A loop phenylalanine, next in sequence to a tryptophan, marks this site on a RecJ OB domain-containing protein from Helicobacter. The binder is a 122-residue nanobody, and both chains are numbered sequentially, without an antibody scheme. All structures and outcomes come from computed assessments of the interface, not from experiment.

Target sequence: MLFKAQSLEVFFSPEFLELYAKGEPYGVGNPTPLFEVCAPLKSWRFLGRTGQHIELILEDHTALLVCKWWFCPPKHHIHFCPPNSLCLVGEFDPFDKELKCLEIKL

Starting nanobody: QVQLQESGGGLVQAGGSLRLSCAASGNTFNIDPMGWYRQAPGKEREFVAGITRSGGANYADSVKGRFTISRDNAKNTVYLQMNSLKPEDTAVYYCAVVQLRGGSSSNYNEYWGQGTQVTVSS

Predicted starting complex, target first:
């Protein structure tokens, strides 16, 4: 199920975190929710020994959201142009309060 | 330290299928993303498929609809089911994993397998 975030601060609100935790554990028969997040790209960098992973930092007027794209296909790098907006789809990591990217909406 | 053991490669005729496996052993705490890359002779290593601990998968465009990535979290093993194989799929296939060590973007380990050869004959 895909949820569209209205602003980045949602991921840090107690109300969201409680609702997310009530849905746990996620797995077979209870798939993890997906979130669409659209915001200006503040910065990005390569991670990993050969640059196979990407860290993106999104920023709107409410908050910063760190996004990790593990094993990012290189074809997506052309879209990482600060300060342009990106729309990312991914899973939420409640420990780090980060987005684990799976896809980009163009 | 994590060790990766790849298996399932070999020679197959075009249109055939193979299933690759990669088992992680050792200190396997908190392995989250697992994935497959491939490298053909004279070409750069390219992304094939990746999967998160929760099962979120993504694929290179060249393999979508033909390859399926899956994982068994209890065995710390990732699989690549390769169907409708083409000669262009001939490559060494590498398993890769990321072990998350906690809340910092610099706080992770990455491990690569030694590779397994896949050869698709016409």
């Amino acid at each position: 199920m895909l949820f569209k975030a209205q602003s980045l601060e949602v991921f840090f609100s107690p109300e969201f975190l409680e609702l997310y935790a009530k849905g746990e554990p996620y797995g077979v028969g209870n798939p993890t929710p997906l979130f669409e997040v659209c915001a200006p790209l503040k910065s990005w960098r390569f991670l990993g020994r050969t640059g196979q992973h990407i860290e993106l930092i999104l920023e709107d007027h409410t908050a910063l959201l760190v996004c990790k794209w593990w094993f990012c296909p290189p074809k997506h790098h052309i879209h990482f142009c600060p300060p342009n907006s990106l729309c990312l789809v991914g899973e939420f990591d409640p420990f780090d309060k980060e987005l684990k990217c799976l896809e980009i909406k163009l | 330290q994590v060790q990766l053991q790849e298996s399932g490669g070999g020679l197959v005729q075009a249109g055939g299928s193979l299933r690759l496996s990669c088992a992680a052993s050792g200190n396997t705490f908190n392995i989250d993303p697992m994935g497959w890359y491939r490298q053909a002779p004279g070409k750069e290593r390219e992304f094939v498929a990746g999967i998160t601990r929760s099962g979120g998968a993504n694929y290179a465009d060249s393999v979508k609809g033909r390859f399926t990535i899956s994982r068994d979290n209890a065995k710390n093993t990732v699989y690549l089911q390769m169907n409708s194989l083409k000669p262009e799929d001939t490559a060494v296939y590498y398993c890769a994993v990321v072990q998350l060590r906690g809340g910092s973007s610099s706080n992770y380990n990455e491990y690569w397998g030694q590779g397994t050869q896949v050869t698709v004959s016409s």

The aromatic pair is the target's Trp70 and Phe71. At the start, the binder covers it with CDR1, CDR3 and framework side chains, while CDR2 hydrogen-bonds to the target's Glu91. Every swap is in the binder, and each variant is made from, and compared with, the running best.

D32S+A96V+G103A+S104T alters Asp32, which forms a salt bridge with target Lys100; Ala96, which lies against target Phe71; Gly103, whose backbone bonds to target Asp96; and Ser104, which has no steady partner. The variant ranks far lower than the start. No reliable pose emerges, so the lost charge and a stiffer CDR3 are only possible causes.

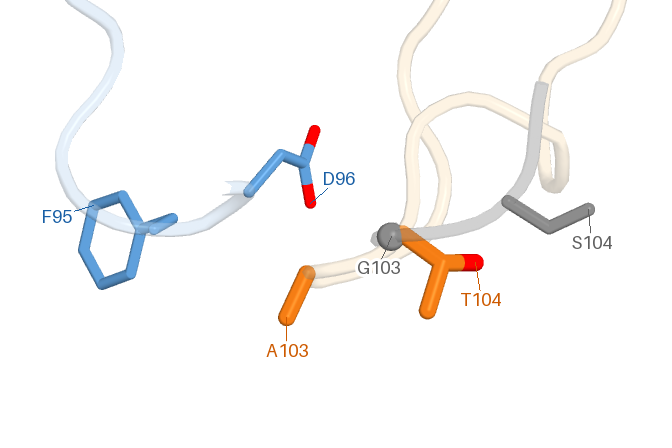
G103A and S104T near target Phe95 and Asp96, with old side chains gray, new ones orange and target residues blue. The close-ups each come from a single predicted structure, whose polar contacts are dashed; the text counts only contacts that most of the models share.

In P33K+T52S, the outgoing proline rests on the target's Trp70 and Phe71, and the threonine hydrogen-bonds to its Glu91. The ranking drops steeply, and the complex cannot be placed with confidence. A long, charged lysine may fit the aromatic pair poorly, though the serine could share the blame.

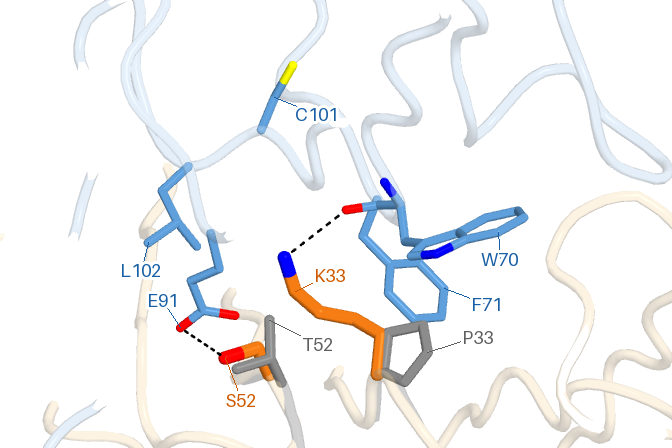
P33K and T52S with target Trp70, Phe71 and Glu91.

P33T+S106E replaces the same proline, along with a CDR3 serine that grazes target Arg45. This variant ranks higher and becomes the running best. Thr33 keeps contact with both aromatic rings, and Glu106 forms a salt bridge with Arg45. The binder's Tyr108 also reaches target His53, while its Glu110 lets go of Gly48 and Arg49. The added charge pair is a plausible benefit, but neither swap is tested alone.

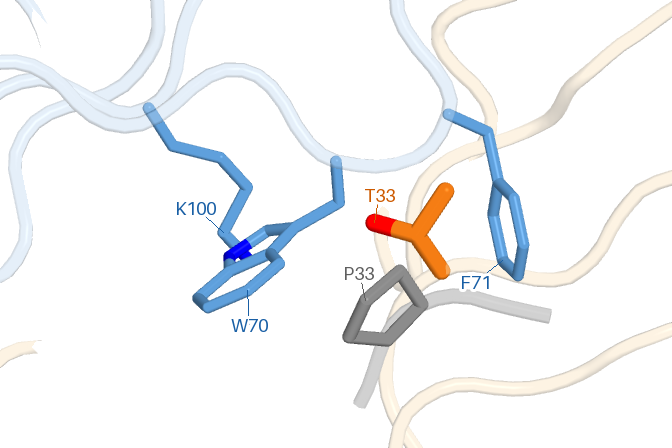
P33T with target Trp70, Phe71 and Lys100.

G35S+G56F+V97I+Y108R changes Gly35 and Val97, both at the fringe of target Phe71, and Gly56, which skims target Glu91 and Leu102. It also removes Tyr108, which lies across the target's Leu47, Gly48, His53 and Trp70 and bonds to the Gly48 backbone. The result ranks much lower, with no dependable pose. Putting a charge in place of that well-seated ring is one likely cost.

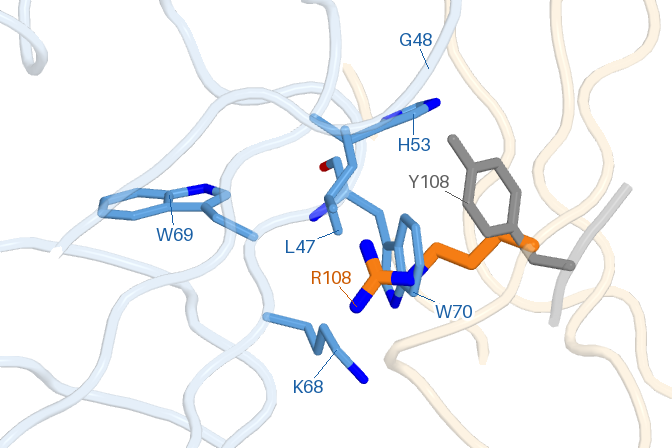
Y108R, laid onto the earlier design's pose, with target Leu47, Gly48, His53 and Trp70.

Y59W+A96V enlarges a tyrosine that brushes target Lys75 and the alanine against target Phe71. It ranks lower. Trp59 finds no steady partner, Val96 still meets Phe71, and the binder's Gly56 gains a backbone hydrogen bond to Glu91. These contacts do not explain the drop.

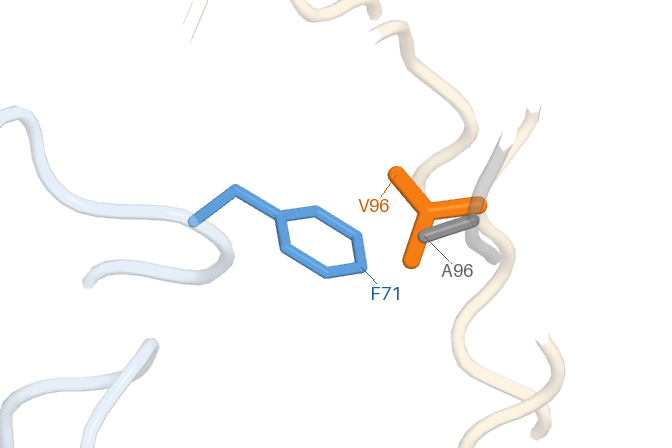
A96V beside target Phe71.

L100F+G102L acts on CDR3, where Leu100 sits against target Trp70 and Gly102 has no lasting contact. The variant ranks higher, so both swaps are carried forward. Phe100 stays on Trp70, and the new leucine only grazes target Phe95. Nearby, the binder's Ser104 now meets Phe95 and hydrogen-bonds to target Asp96, Glu106 trades Arg45 for Lys68, and Tyr108 leaves Leu47 and His53. The gain may come from ring-on-ring contact, a reseated loop or both.

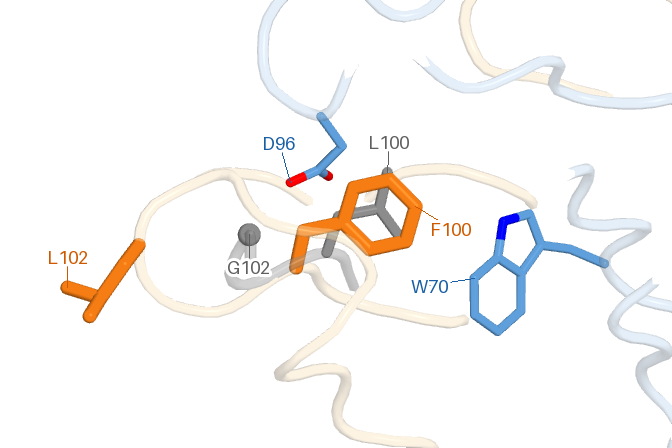
L100F and G102L with target Trp70 and Asp96.

With G56V+Y108F, the glycine near target Glu91 and Leu102 gains a side chain, and the tyrosine on target Gly48 and Trp70 loses the hydroxyl from its ring. The design ranks lower. Phe108 spreads over Leu47, Gly48, His53 and Trp70, without the hydrogen bond to Gly48. Val56 presses on target Leu102, and the binder's Asn58 loses its bond to that residue's backbone. The added nonpolar contact may not make up for the lost bonds.

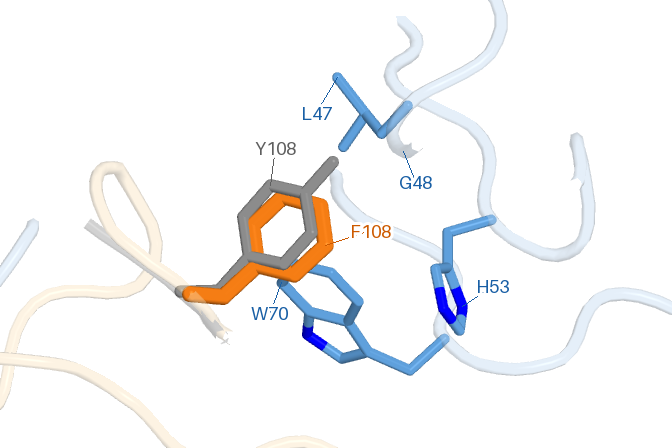
Y108F with target Leu47, Gly48, His53 and Trp70.

D32Y+M34G+S104T+Y108R takes away the aspartate paired with target Lys100, a methionine at the edge of Phe71, the serine on Phe95 and Asp96, and the tyrosine on Gly48 and Trp70. Its rank falls far below the running best, and the pose is uncertain. Several anchors change at once, and since position 34 usually points into a nanobody's core, glycine there may also loosen the fold.

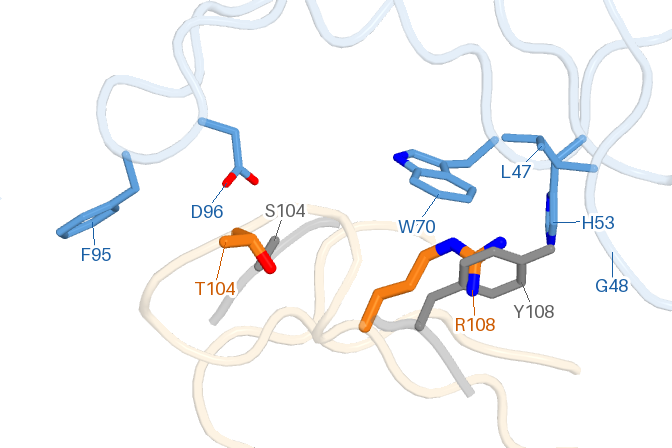
Y108R and S104T with target Gly48, Trp70, Phe95 and Asp96.

G35A+N58T+R101I+Y108F involves the glycine bordering target Phe71, an asparagine that touches target Pro73 and bonds to the Leu102 backbone, an arginine with no steady partner, and again Tyr108 on Gly48 and Trp70. It ranks higher and takes over as the running best. Ala35 settles against Phe71, Thr58 keeps the asparagine's contacts, Ile101 stays free, and Phe108 covers Leu47, Gly48, His53 and Trp70. The binder's Tyr37 and Glu110 gain hydrogen bonds to Gln52 and Thr50, respectively, and Glu106 is no longer close to the like-charged Glu55. Snugger cover of the aromatic pair may help, although Y108F also appears in a variant that ranks lower.

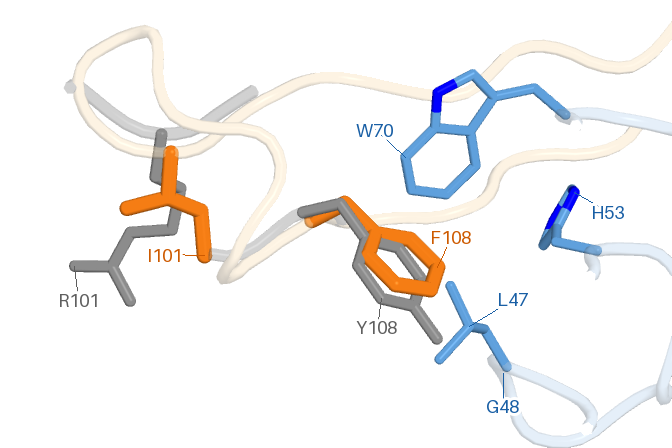
Y108F and R101I with target Leu47, Gly48, His53 and Trp70.

G56I+A96V adds bulk to the glycine skimming target Glu91 and Leu102 and to the alanine on Phe71. The ranking is essentially unchanged, and the running best stays. Ile56 contacts the target's Thr32, Glu91 and Leu102, while Val96 remains on Phe71. The binder's Thr58 still touches Leu102 but loses its hydrogen bond, and Val98 leaves His53. Gains and losses seem to cancel.

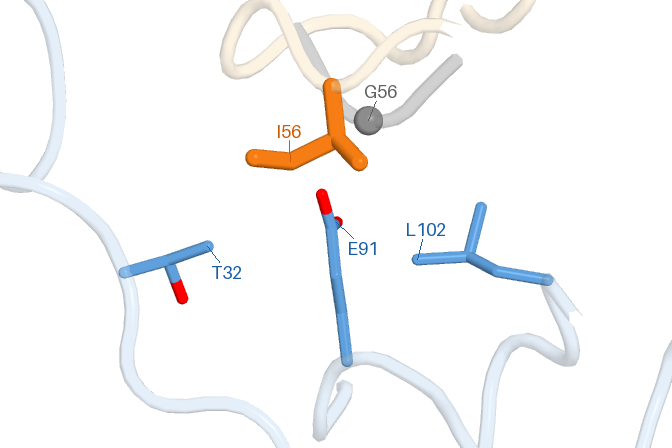
G56I with target Thr32, Glu91 and Leu102.

S54T+A57P modifies CDR2, where the serine touches target Thr32 and bonds to Glu91, and the alanine lies just within reach of Leu102. This variant ranks about level and is not kept. Thr54 holds the Glu91 bond but not the Thr32 contact, and Pro57 has no steady partner. Keeping a hydroxyl for the carboxylate may be why little changes.

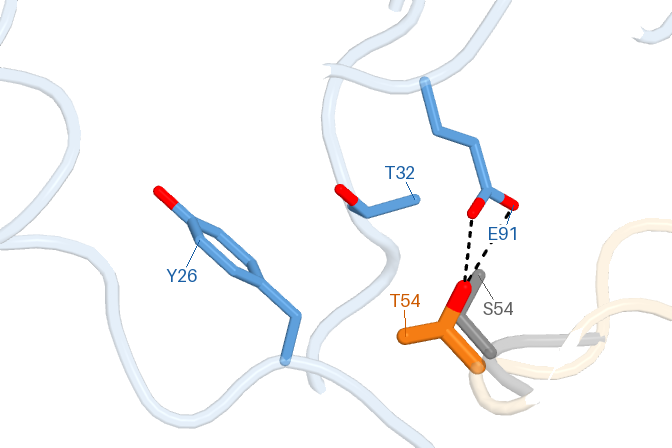
S54T with target Tyr26, Thr32 and Glu91.

T33A+A96F shrinks the threonine on target Trp70 and Phe71 and enlarges the alanine on Phe71. It ranks far lower, yielding no trustworthy pose. Position 96 accepts valine with its contact intact, but a phenyl ring may crowd the space the target's own ring occupies. Thinner cover from Ala33 could contribute too.

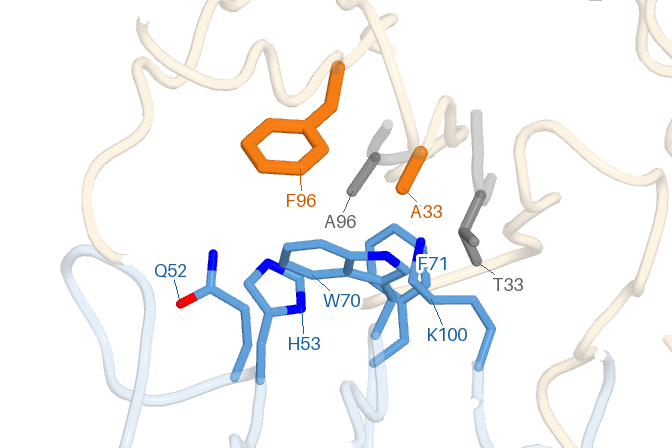
T33A and A96F with target Gln52, His53, Trp70 and Phe71.

T33M+F108V exchanges that threonine on the aromatic pair and the phenylalanine spanning target Leu47, Gly48, His53 and Trp70. A lower rank follows. Met33 still touches both rings, but Val108 reaches only Trp70, and the binder's Val98 and Ser105 lose contact with His53 and Trp70, respectively. Valine is probably too small to span this patch.

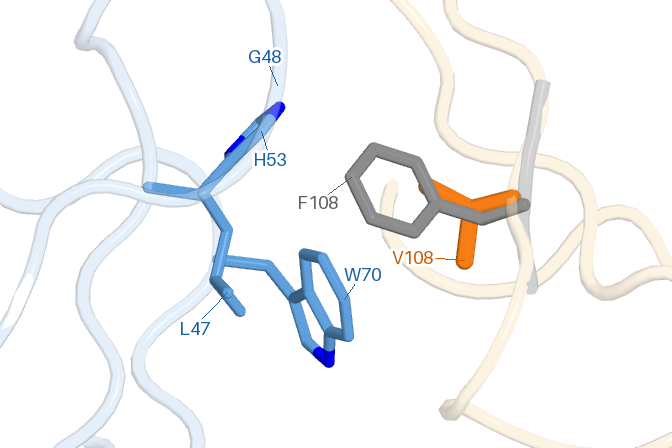
F108V with target Leu47, Gly48, His53 and Trp70.

D32R+G103M replaces the aspartate bridged to target Lys100 and a glycine now only lightly touching target Phe95 and Asp96. The variant ranks lower. Arg32 puts a positive charge beside Lys100, and the binder's Glu106 ends up near target Glu55. Met103 does lie against Phe95, but the like-charge pairs probably outweigh it.

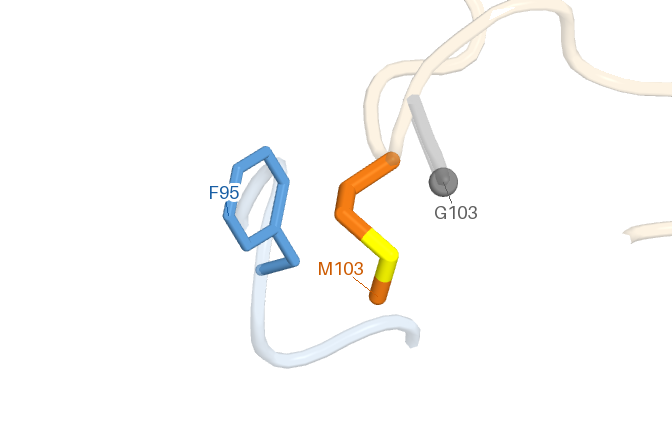
G103M beside target Phe95.

T52G+V98R+S104K+F108L alters the threonine on target Glu91 and Lys100, the valine on His53, Trp70 and Phe71, the serine on Phe95 and Asp96, and the ring spanning Leu47, Gly48, His53 and Trp70. It ranks much lower, and no convincing complex is predicted. Removing hydrogen-bonding hydroxyls while pushing a charge against the aromatic pair is a likely cause, though the effects cannot be separated.

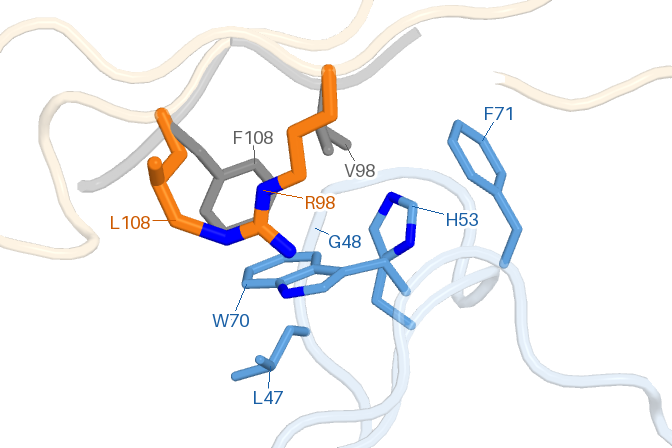
V98R and F108L, laid onto the earlier design's pose, with target Leu47, His53, Trp70 and Phe71.

V97Y+L102M changes a valine at the margin of target Phe71 and a leucine at the margin of target Phe95. It ranks neither higher nor lower to any clear degree and is not kept. Both new side chains stay just as peripheral, which probably explains the tolerance, and the binder's Val98 loses contact with His53.

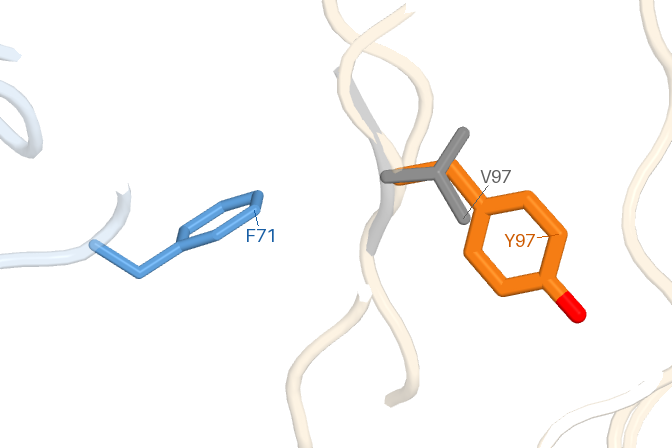
V97Y near target Phe71.

The best design overall carries P33T+G35A+N58T+L100F+R101I+G102L+S106E+Y108F. It ranks far higher than the start, and its interface is predicted with confidence.

Final nanobody: QVQLQESGGGLVQAGGSLRLSCAASGNTFNIDTMAWYRQAPGKEREFVAGITRSGGATYADSVKGRFTISRDNAKNTVYLQMNSLKPEDTAVYYCAVVQFILGSSENFNEYWGQGTQVTVSS

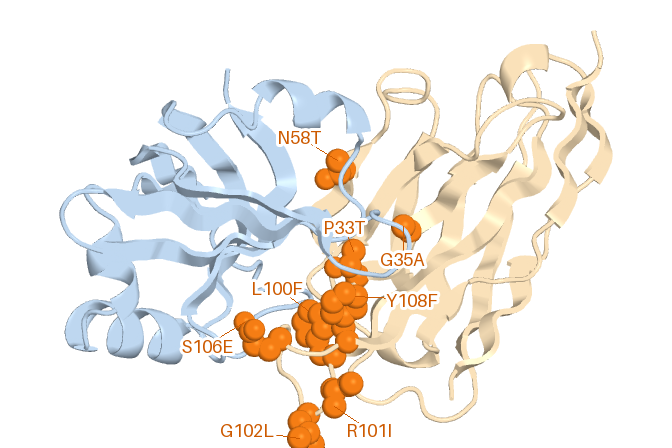
The final complex, with the target pale blue, the binder pale orange and side chains that differ from the start as orange spheres.

The predictions favor a close, uncharged fit around the target's Trp70 and Phe71. On the binder, that means compact side chains at 33, 35, 96 and 98, the framework rings Tyr37 and Phe47 against Phe71, and Phe100 against Trp70. Position 108 appears to need an aromatic ring broad enough to span the target's Leu47, Gly48, His53 and Trp70.

Around this center, the favored design offers matching polar groups: binder hydroxyls at 52 and 54 for target Glu91 and at 104 and 105 for target Asp96, with Thr58 bonding to the target's Leu102 backbone. Acids at binder positions 32, 61 and 106 pair with the target's Lys100, Lys75 and Lys68, respectively. Binder positions 57, 97 and 102 look more permissive, while extra bulk at 56 brings no evident gain.

Since every variant combines swaps, the cautions are inferences. The predictions argue against positive charges at binder positions 33, 98 and 108, a large ring at 96, a small side chain at 108, and giving up the acid at 32 that faces the target's Lys100.